Designing a minibinder against a Prevotellaceae SprT-like domain-containing protein

An arginine stood out on the target, an SprT-like domain-containing protein from Prevotellaceae: it projected from a short strand and met both acidic and basic side chains of a 69-residue minibinder. All the structures here were computed, and every effect on binding came from a calculated assessment of the interface rather than a measurement.

Target sequence: MTAQTLREWFTTFNAQYFGNTLPEPHFVVNHAKRTLGQFSCHKVRRGLLPGRWKTTGYTIKVSEFYHTSDHDRQSVLLHEMIHFYIAYTQTRDTSAHGKVFRQWMQRLNADGWNITITSRNAMLATVPTTDKQQYLLLAIRLSNGKCYLSVVNPAYRHHLEQMIHNHCQADEFHWLRTNDSRYAGWSAVRTLRGKHITQDEWERLMSETVIL

Starting binder sequence: ESPDEEEVFLTVEHNGRIVRLRLIIRDEERGRDFFRLVRDDNGDRVLVEVYRDDRGRRRYDFRFFPRDQ

Structure prediction before any mutation:
Amino acid sequence: MTAQTLREWFTTFNAQYFGNTLPEPHFVVNHAKRTLGQFSCHKVRRGLLPGRWKTTGYTIKVSEFYHTSDHDRQSVLLHEMIHFYIAYTQTRDTSAHGKVFRQWMQRLNADGWNITITSRNAMLATVPTTDKQQYLLLAIRLSNGKCYLSVVNPAYRHHLEQMIHNHCQADEFHWLRTNDSRYAGWSAVRTLRGKHITQDEWERLMSETVIL
Amino acid sequence: ESPDEEEVFLTVEHNGRIVRLRLIIRDEERGRDFFRLVRDDNGDRVLVEVYRDDRGRRRYDFRFFPRDQ
């Protein structure tokens, strides 16, 4: 399968299902083992108000690592095209695979495609902010040896520690406290996430902060 | 101009199942490797590592935590 094949399918589906509304994206056919398909775009905010944005840089990637039928690959493409359409038209949806996405999926599956989703409503508790310019850091070494660092909203410390134990496969983690102003630009997170740091940075961090 | 966000939708095969994920990549994460714990469309937890290969191409590694236990 080639990028030209993907382009030909896209052109057909765009006309047939999306009224020729979609501009041609950048197409990639790769051999990614983990990722069957991908849609991505860049969001650029247009002003200061929420919801005022535009999208650019549309890319669709489809993997040929697995030996699958053309029908299966076309179903992957169509799934990504639904995301593309929602992003391009700036349609608000209830979630990534929410009401709008599901309406499109049902319409396409009525034509015999095998587009599937799994739905989940996200629930998130909101907790008040930190008190001072002291920062709570979370340093994590994952089982592959890679090190990560985040600034954490202290109200979420217990919740995140449970997530580490249950869903992280960390070899090692540390809660650290510092007043170093380098962290002033970091967002205080409420979910388990982190930026990569080198082993040298890890070692300096352990020596320069208060380990809790 | 406002800070950019990148929205990435991933379709991933794991143990014969299709797993679908959404990532919002923000300015502070661009140009840096990072990880996130997210939920897939089934509500199962997935840890996603985002990094670049030797040619600067973005790659993803996944760890799946199904709720069948």

That arginine was the target's Arg193. The binder's third strand and the loop before it ran alongside, making backbone hydrogen bonds to the target's Leu192, Gly194 and His196, while its fourth and fifth strands covered the neighbouring surface around Leu142, Tyr148 and His167. The starting model also paired the binder's first strand with target residues 34 to 43. Each candidate carried substitutions in the binder and was compared with the baseline, the best design up to that point.

1. Isoleucine in place of Leu37, with arginine in place of Tyr51, ranked worse than the baseline. Leu37, on the third strand, had rested against the target's Met163, His167 and Leu192, whereas Tyr51, on the fourth, only grazed Lys146. The candidate could not be placed reliably, so there were no new contacts to read. Branching next to the backbone may have suited the leucine's niche poorly, but either substitution could have been responsible.

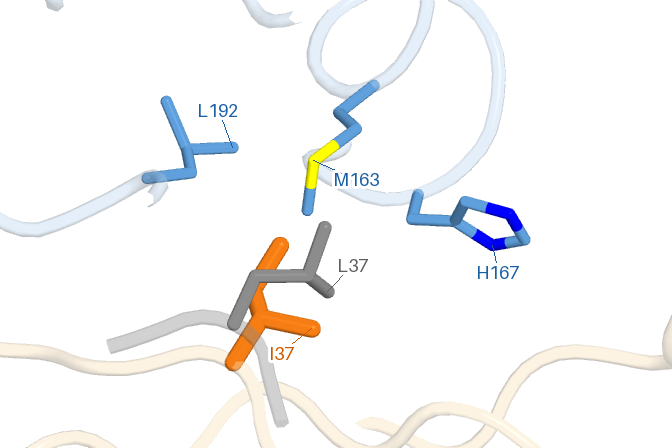
Isoleucine (orange) in place of the binder's Leu37 (gray), with the target's Met163, His167 and Leu192 in blue. Only one of the repeated predictions is pictured each time, with dashes for its possible hydrogen bonds; a bond that most other predictions lack is treated as absent in the text.

2. With aspartate in place of Glu1 and glutamate in place of Asp41, predicted binding was essentially unchanged. Both loop positions lost their partners: Glu1 had touched the target's Val44, and Asp41 had hydrogen-bonded to its His97, Thr118 and Ser119. A first-strand backbone bond to the target's Cys41 also went, while the binder's Arg63 gained a bond to the backbone of Cys168. The lost contacts probably contributed little, and the baseline was kept.

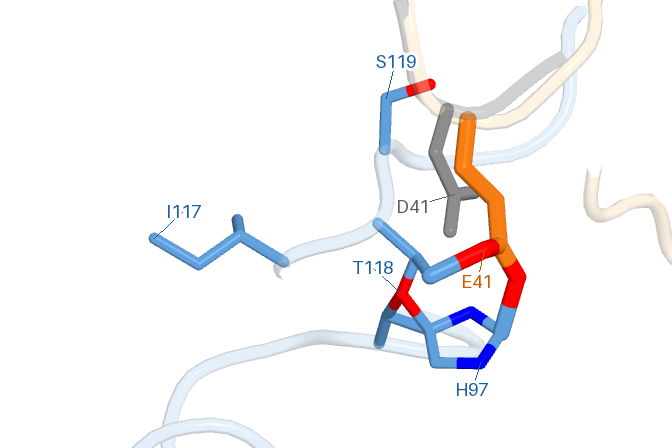
Glutamate in place of the binder's Asp41, shown with the target's His97, Thr118 and Ser119.

3. Valine in place of Leu37 and glutamate in place of Arg39, both on the third strand, scored below the baseline. No dependable binding arrangement emerged. Valine is shorter than leucine and might not have reached the target's Met163 and His167. Arg39 had only brushed the target's Arg120, though the effect of reversing its charge could not be separated out.

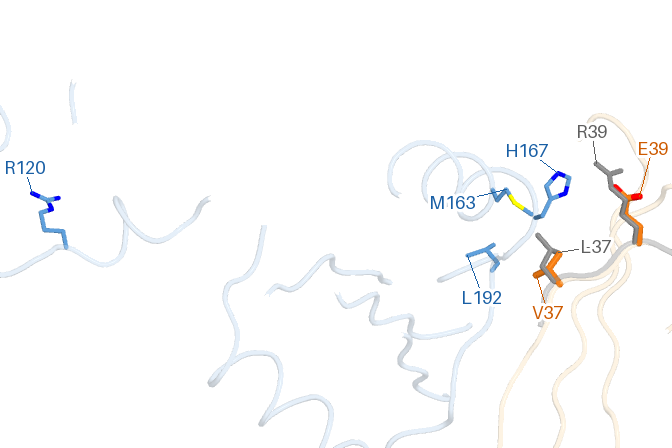
Valine in place of the binder's Leu37 and glutamate in place of its Arg39, with the target's Arg120, Met163, His167 and Leu192.

4. Predicted binding was stronger with histidine in place of Phe34, and this candidate became the baseline. Both rings, on the third strand, made only glancing contact with the target's Tyr148, Gly194, Lys195 and His196, so local contacts did not explain the gain. Among several shifts elsewhere, the backbone of the binder's Ile24 acquired a hydrogen bond to the target's Arg193, which may have helped.

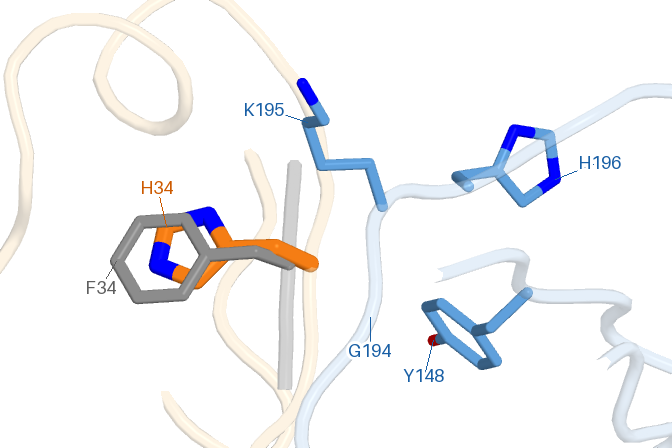
Histidine in place of the binder's Phe34, with the target's Tyr148, Gly194, Lys195 and His196.

5. Tyrosine in place of Phe35 scored about level with the baseline and was not kept. This third-strand phenylalanine lay against the target's Tyr148, Leu192, Arg193 and Gly194 and shared a backbone hydrogen bond with Gly194. Tyrosine preserved all of that and also touched Ile140, while the binder's Glu28 lost a salt bridge to the target's Lys195. The hydroxyl found no hydrogen-bonding partner on the target, suggesting that the ring did the work.

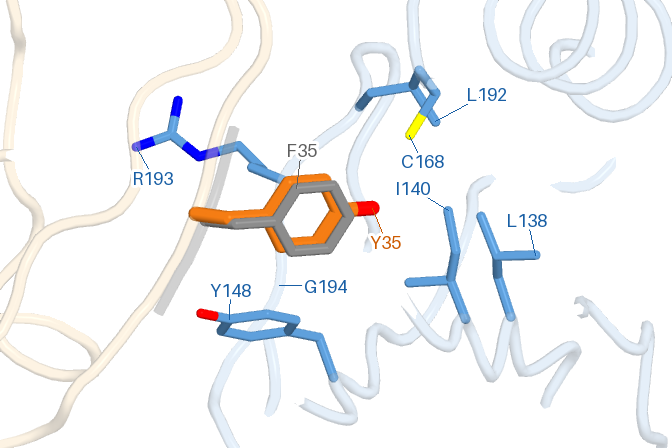
Tyrosine in place of the binder's Phe35, among the target's Ile140, Tyr148, Leu192, Arg193 and Gly194.

6. The candidate with asparagine in place of Glu49 and lysine in place of Arg67 ranked far worse. From the fourth strand, Glu49 had leaned on the target's Leu142 and Tyr148 and hydrogen-bonded to Asn144 and Tyr148. Arg67, in a loop, had no lasting contact. The new complex was too uncertain to interpret, but the shorter, neutral asparagine seemed the likelier cause, since it might not have spanned that polar pair.

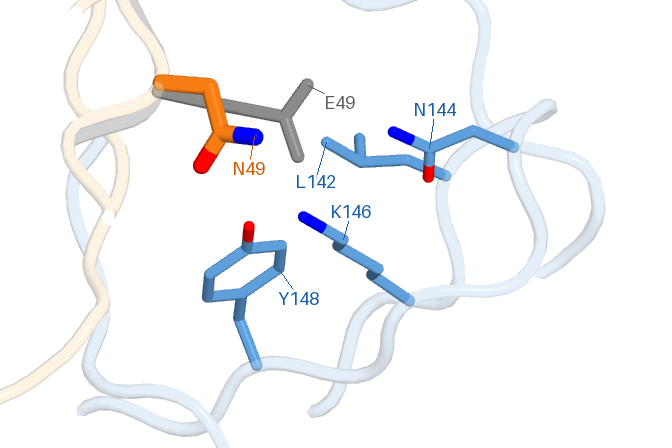
Asparagine in place of the binder's Glu49, overlaid on the earlier design's pose, with the target's Leu142, Asn144, Lys146 and Tyr148.

7. Alanine in place of Phe35, together with methionine in place of Arg45, weakened predicted binding. Alanine kept the backbone bond to the target's Gly194 and a contact with Tyr148, but gave up the ring's packing along Leu192, Arg193 and Gly194. Methionine, on the fourth strand, met the target's His167 as arginine had. The missing ring was therefore the more plausible explanation, although neither substitution was tried alone.

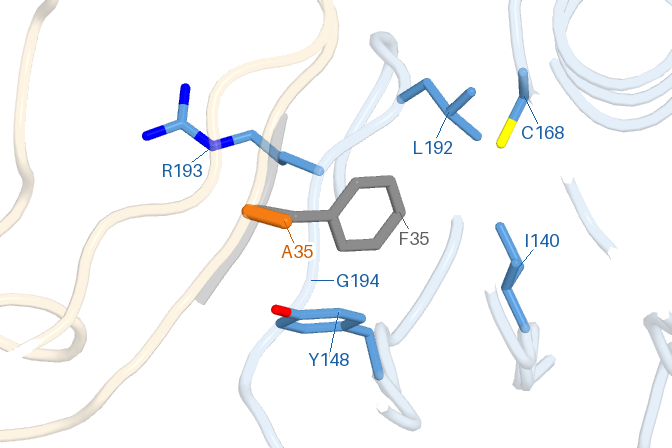
Alanine in place of the binder's Phe35, with the target's Ile140, Tyr148, Leu192, Arg193 and Gly194.

8. Arginine in place of Leu37 and alanine in place of Gly43 scored below the baseline. The binder settled in a different orientation, where Arg37 had no stable partner and both the leucine's packing and its backbone bond to the target's Leu192 were gone. Position 43, on the fourth strand, made no persistent contact in either design. A long, charged side chain probably suited this largely nonpolar niche badly, though every replacement of Leu37 had come with a second substitution.

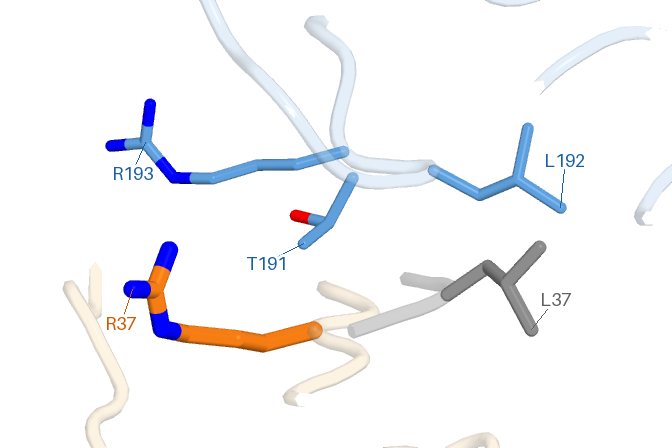
Arginine in place of the binder's Leu37, with the old binder overlaid on the new pose and the target's Thr191, Leu192 and Arg193 drawn.

9. With tyrosine in place of Arg36, the candidate ranked worse. This third-strand arginine had lain against the target's Arg193, positive charge beside positive charge. Tyrosine kept the contact without the repulsion, and the binder's His34 drew closer to the target. However, the binder's Glu28 lost its bonds to the target's Lys195 and Ser187 backbone, and its Glu29 slipped off Lys195. The bulky ring may have unsettled that acidic loop enough to outweigh any electrostatic relief.

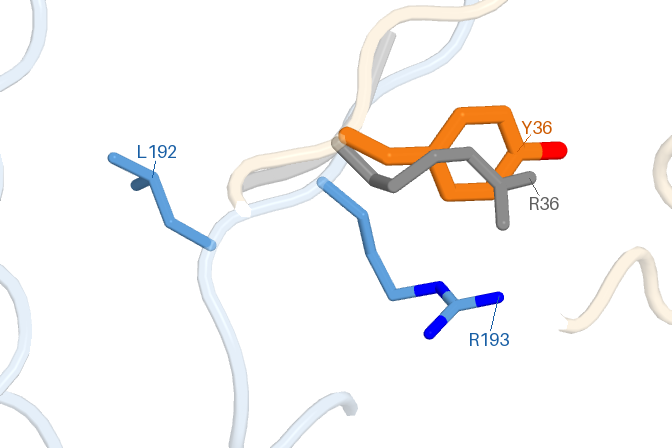
Tyrosine in place of the binder's Arg36, beside the target's Leu192 and Arg193.

10. Valine in place of Glu49 gave weaker predicted binding. It scarcely reached the target's Leu142, Asn144 and Tyr148, and the glutamate's hydrogen bonds disappeared. As a lone substitution, it supported the idea that this position needed both length and a hydrogen-bond acceptor at the tip.

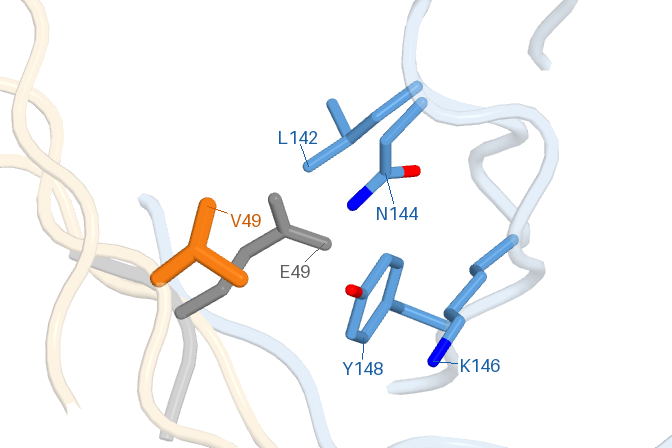
Valine in place of the binder's Glu49, with the target's Leu142, Asn144, Lys146 and Tyr148.

11. Threonine in place of Arg26 and proline in place of Asp27 scored above the baseline, and both were carried forward with His34. Arg26 had pressed its positive charge against the target's Arg193, whereas the small, neutral threonine hardly met it. Neither residue at position 27 held a contact with the target. Reduced repulsion was a reasonable explanation, and proline may have stiffened this loop, but their shares could not be told apart.

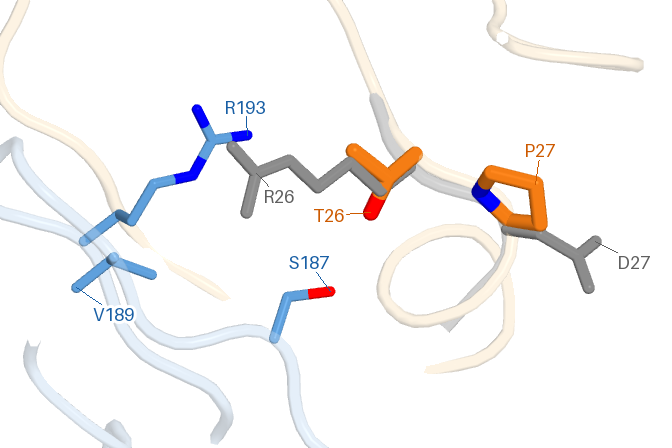
Threonine in place of the binder's Arg26 and proline in place of its Asp27, with the target's Ser187, Val189 and Arg193.

12. Predicted binding was weaker with phenylalanine in place of Arg63. On the fifth strand, the arginine had lain across the target's Leu142 and hydrogen-bonded to Ser143. The ring, which cannot make that bond, touched Gln169 instead, and the binder's Leu47 shifted from the target's Cys168 to Leu142. The new packing apparently did not repay what was lost.

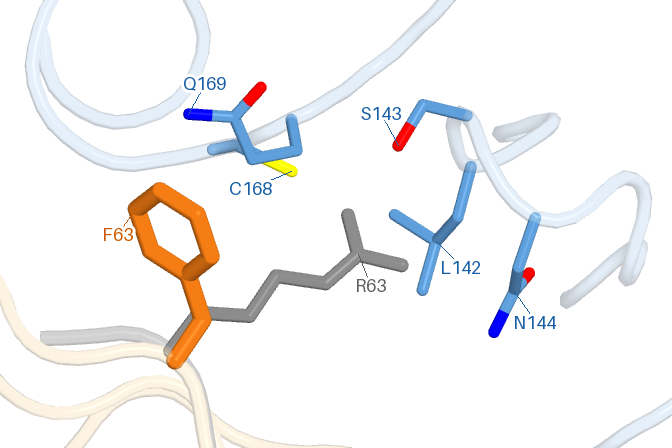
Phenylalanine in place of the binder's Arg63, with the target's Leu142, Ser143, Cys168 and Gln169.

13. Arginine in place of Asp61 ranked worse than the baseline. The fifth-strand aspartate had no regular partner, but arginine brought a positive charge near the target's Lys146, and the binder's Arg63 lost its hydrogen bond to Ser143. Either effect could have contributed.

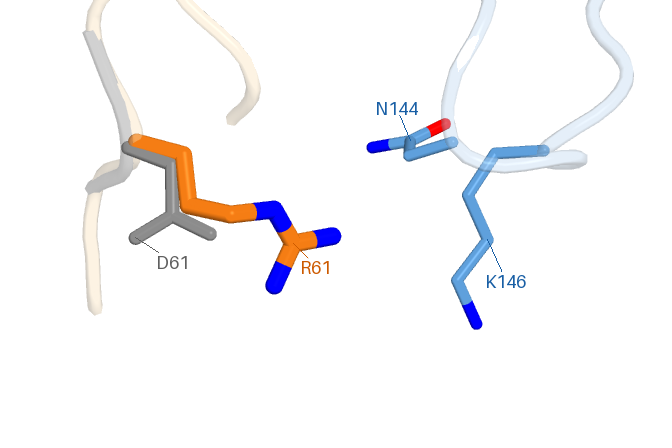
Arginine in place of the binder's Asp61, with the old binder overlaid on the new pose and the target's Asn144 and Lys146 drawn.

14. Proline in place of Asp33, combined with arginine in place of Asp61, scored far below the baseline. The loop proline retained the aspartate's packing and backbone hydrogen bond with the target's His196, while Arg61 only skimmed Asn144 and Lys146. The contacts did not account for so large a drop. Since Arg61 alone had cost less, proline probably added to the penalty, perhaps by constraining the backbone leading into the third strand.

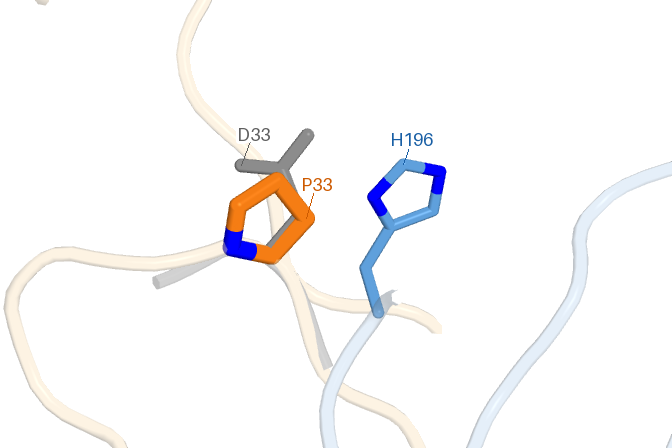
Proline in place of the binder's Asp33, with the old binder overlaid on the new pose and the target's His196 drawn.

15. Glutamine in place of Glu1 and leucine in place of Arg36 strengthened predicted binding, and both entered the baseline. Position 1 had no settled contact before or after. Leucine kept the packing against the target's Arg193 without the like charge and, unlike tyrosine, cost the acidic loop no contacts. That made leucine the probable source of the gain, although it was not tested alone.

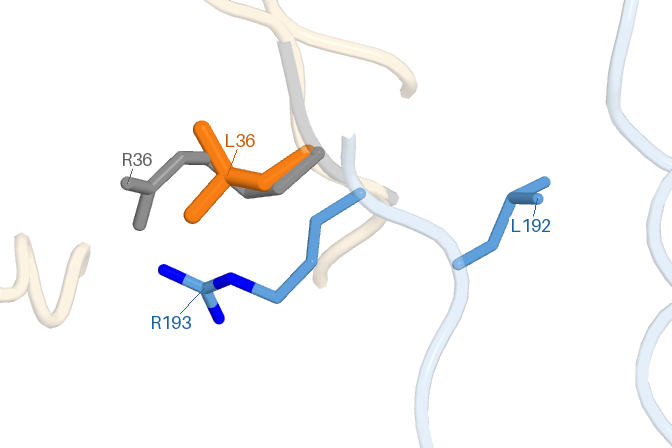
Leucine in place of the binder's Arg36, beside the target's Leu192 and Arg193.

Candidate 15 was the best design overall and ranked far better than the start. It carried Gln1, Thr26, Pro27, His34 and Leu36.

Final binder sequence: QSPDEEEVFLTVEHNGRIVRLRLIITPEERGRDHFLLVRDDNGDRVLVEVYRDDRGRRRYDFRFFPRDQ

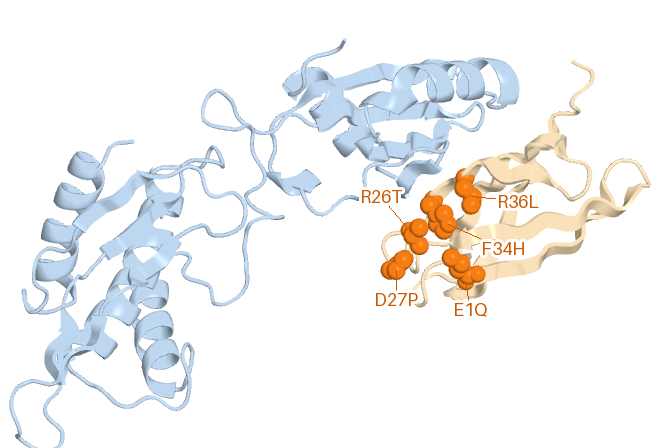
The whole final complex, with the target in pale blue, the binder in pale orange and the side chains that differ from the start as orange spheres.

The final interface was confidently modelled and did not include the early contacts of the binder's first strand or Asp41. The predictions favored a binder that paired its backbone, at positions 33, 35 and 37, with the target's His196, Gly194 and Leu192. On that framework they favored an aromatic ring at 35, leucine at 37, glutamate at 49 to reach the target's Asn144 and Tyr148, and arginine at 63 to reach its Ser143. The binder's Arg45, Leu47 and Phe65 completed the packing around the target's His167 and Cys168.

Near the target's Arg193 and Lys195, the preferred design kept salt bridges from its own Glu29 and Glu28, with histidine at 34 and neutral, nonaromatic side chains at 26 and 36. The predictions argued against tyrosine at binder position 36, short side chains at 49, arginine at 61 and phenylalanine at 63. On the less direct evidence of paired substitutions, they also argued against removing the ring at 35, replacing Leu37, putting proline at 33 and leaving arginines pressed against the target's Arg193.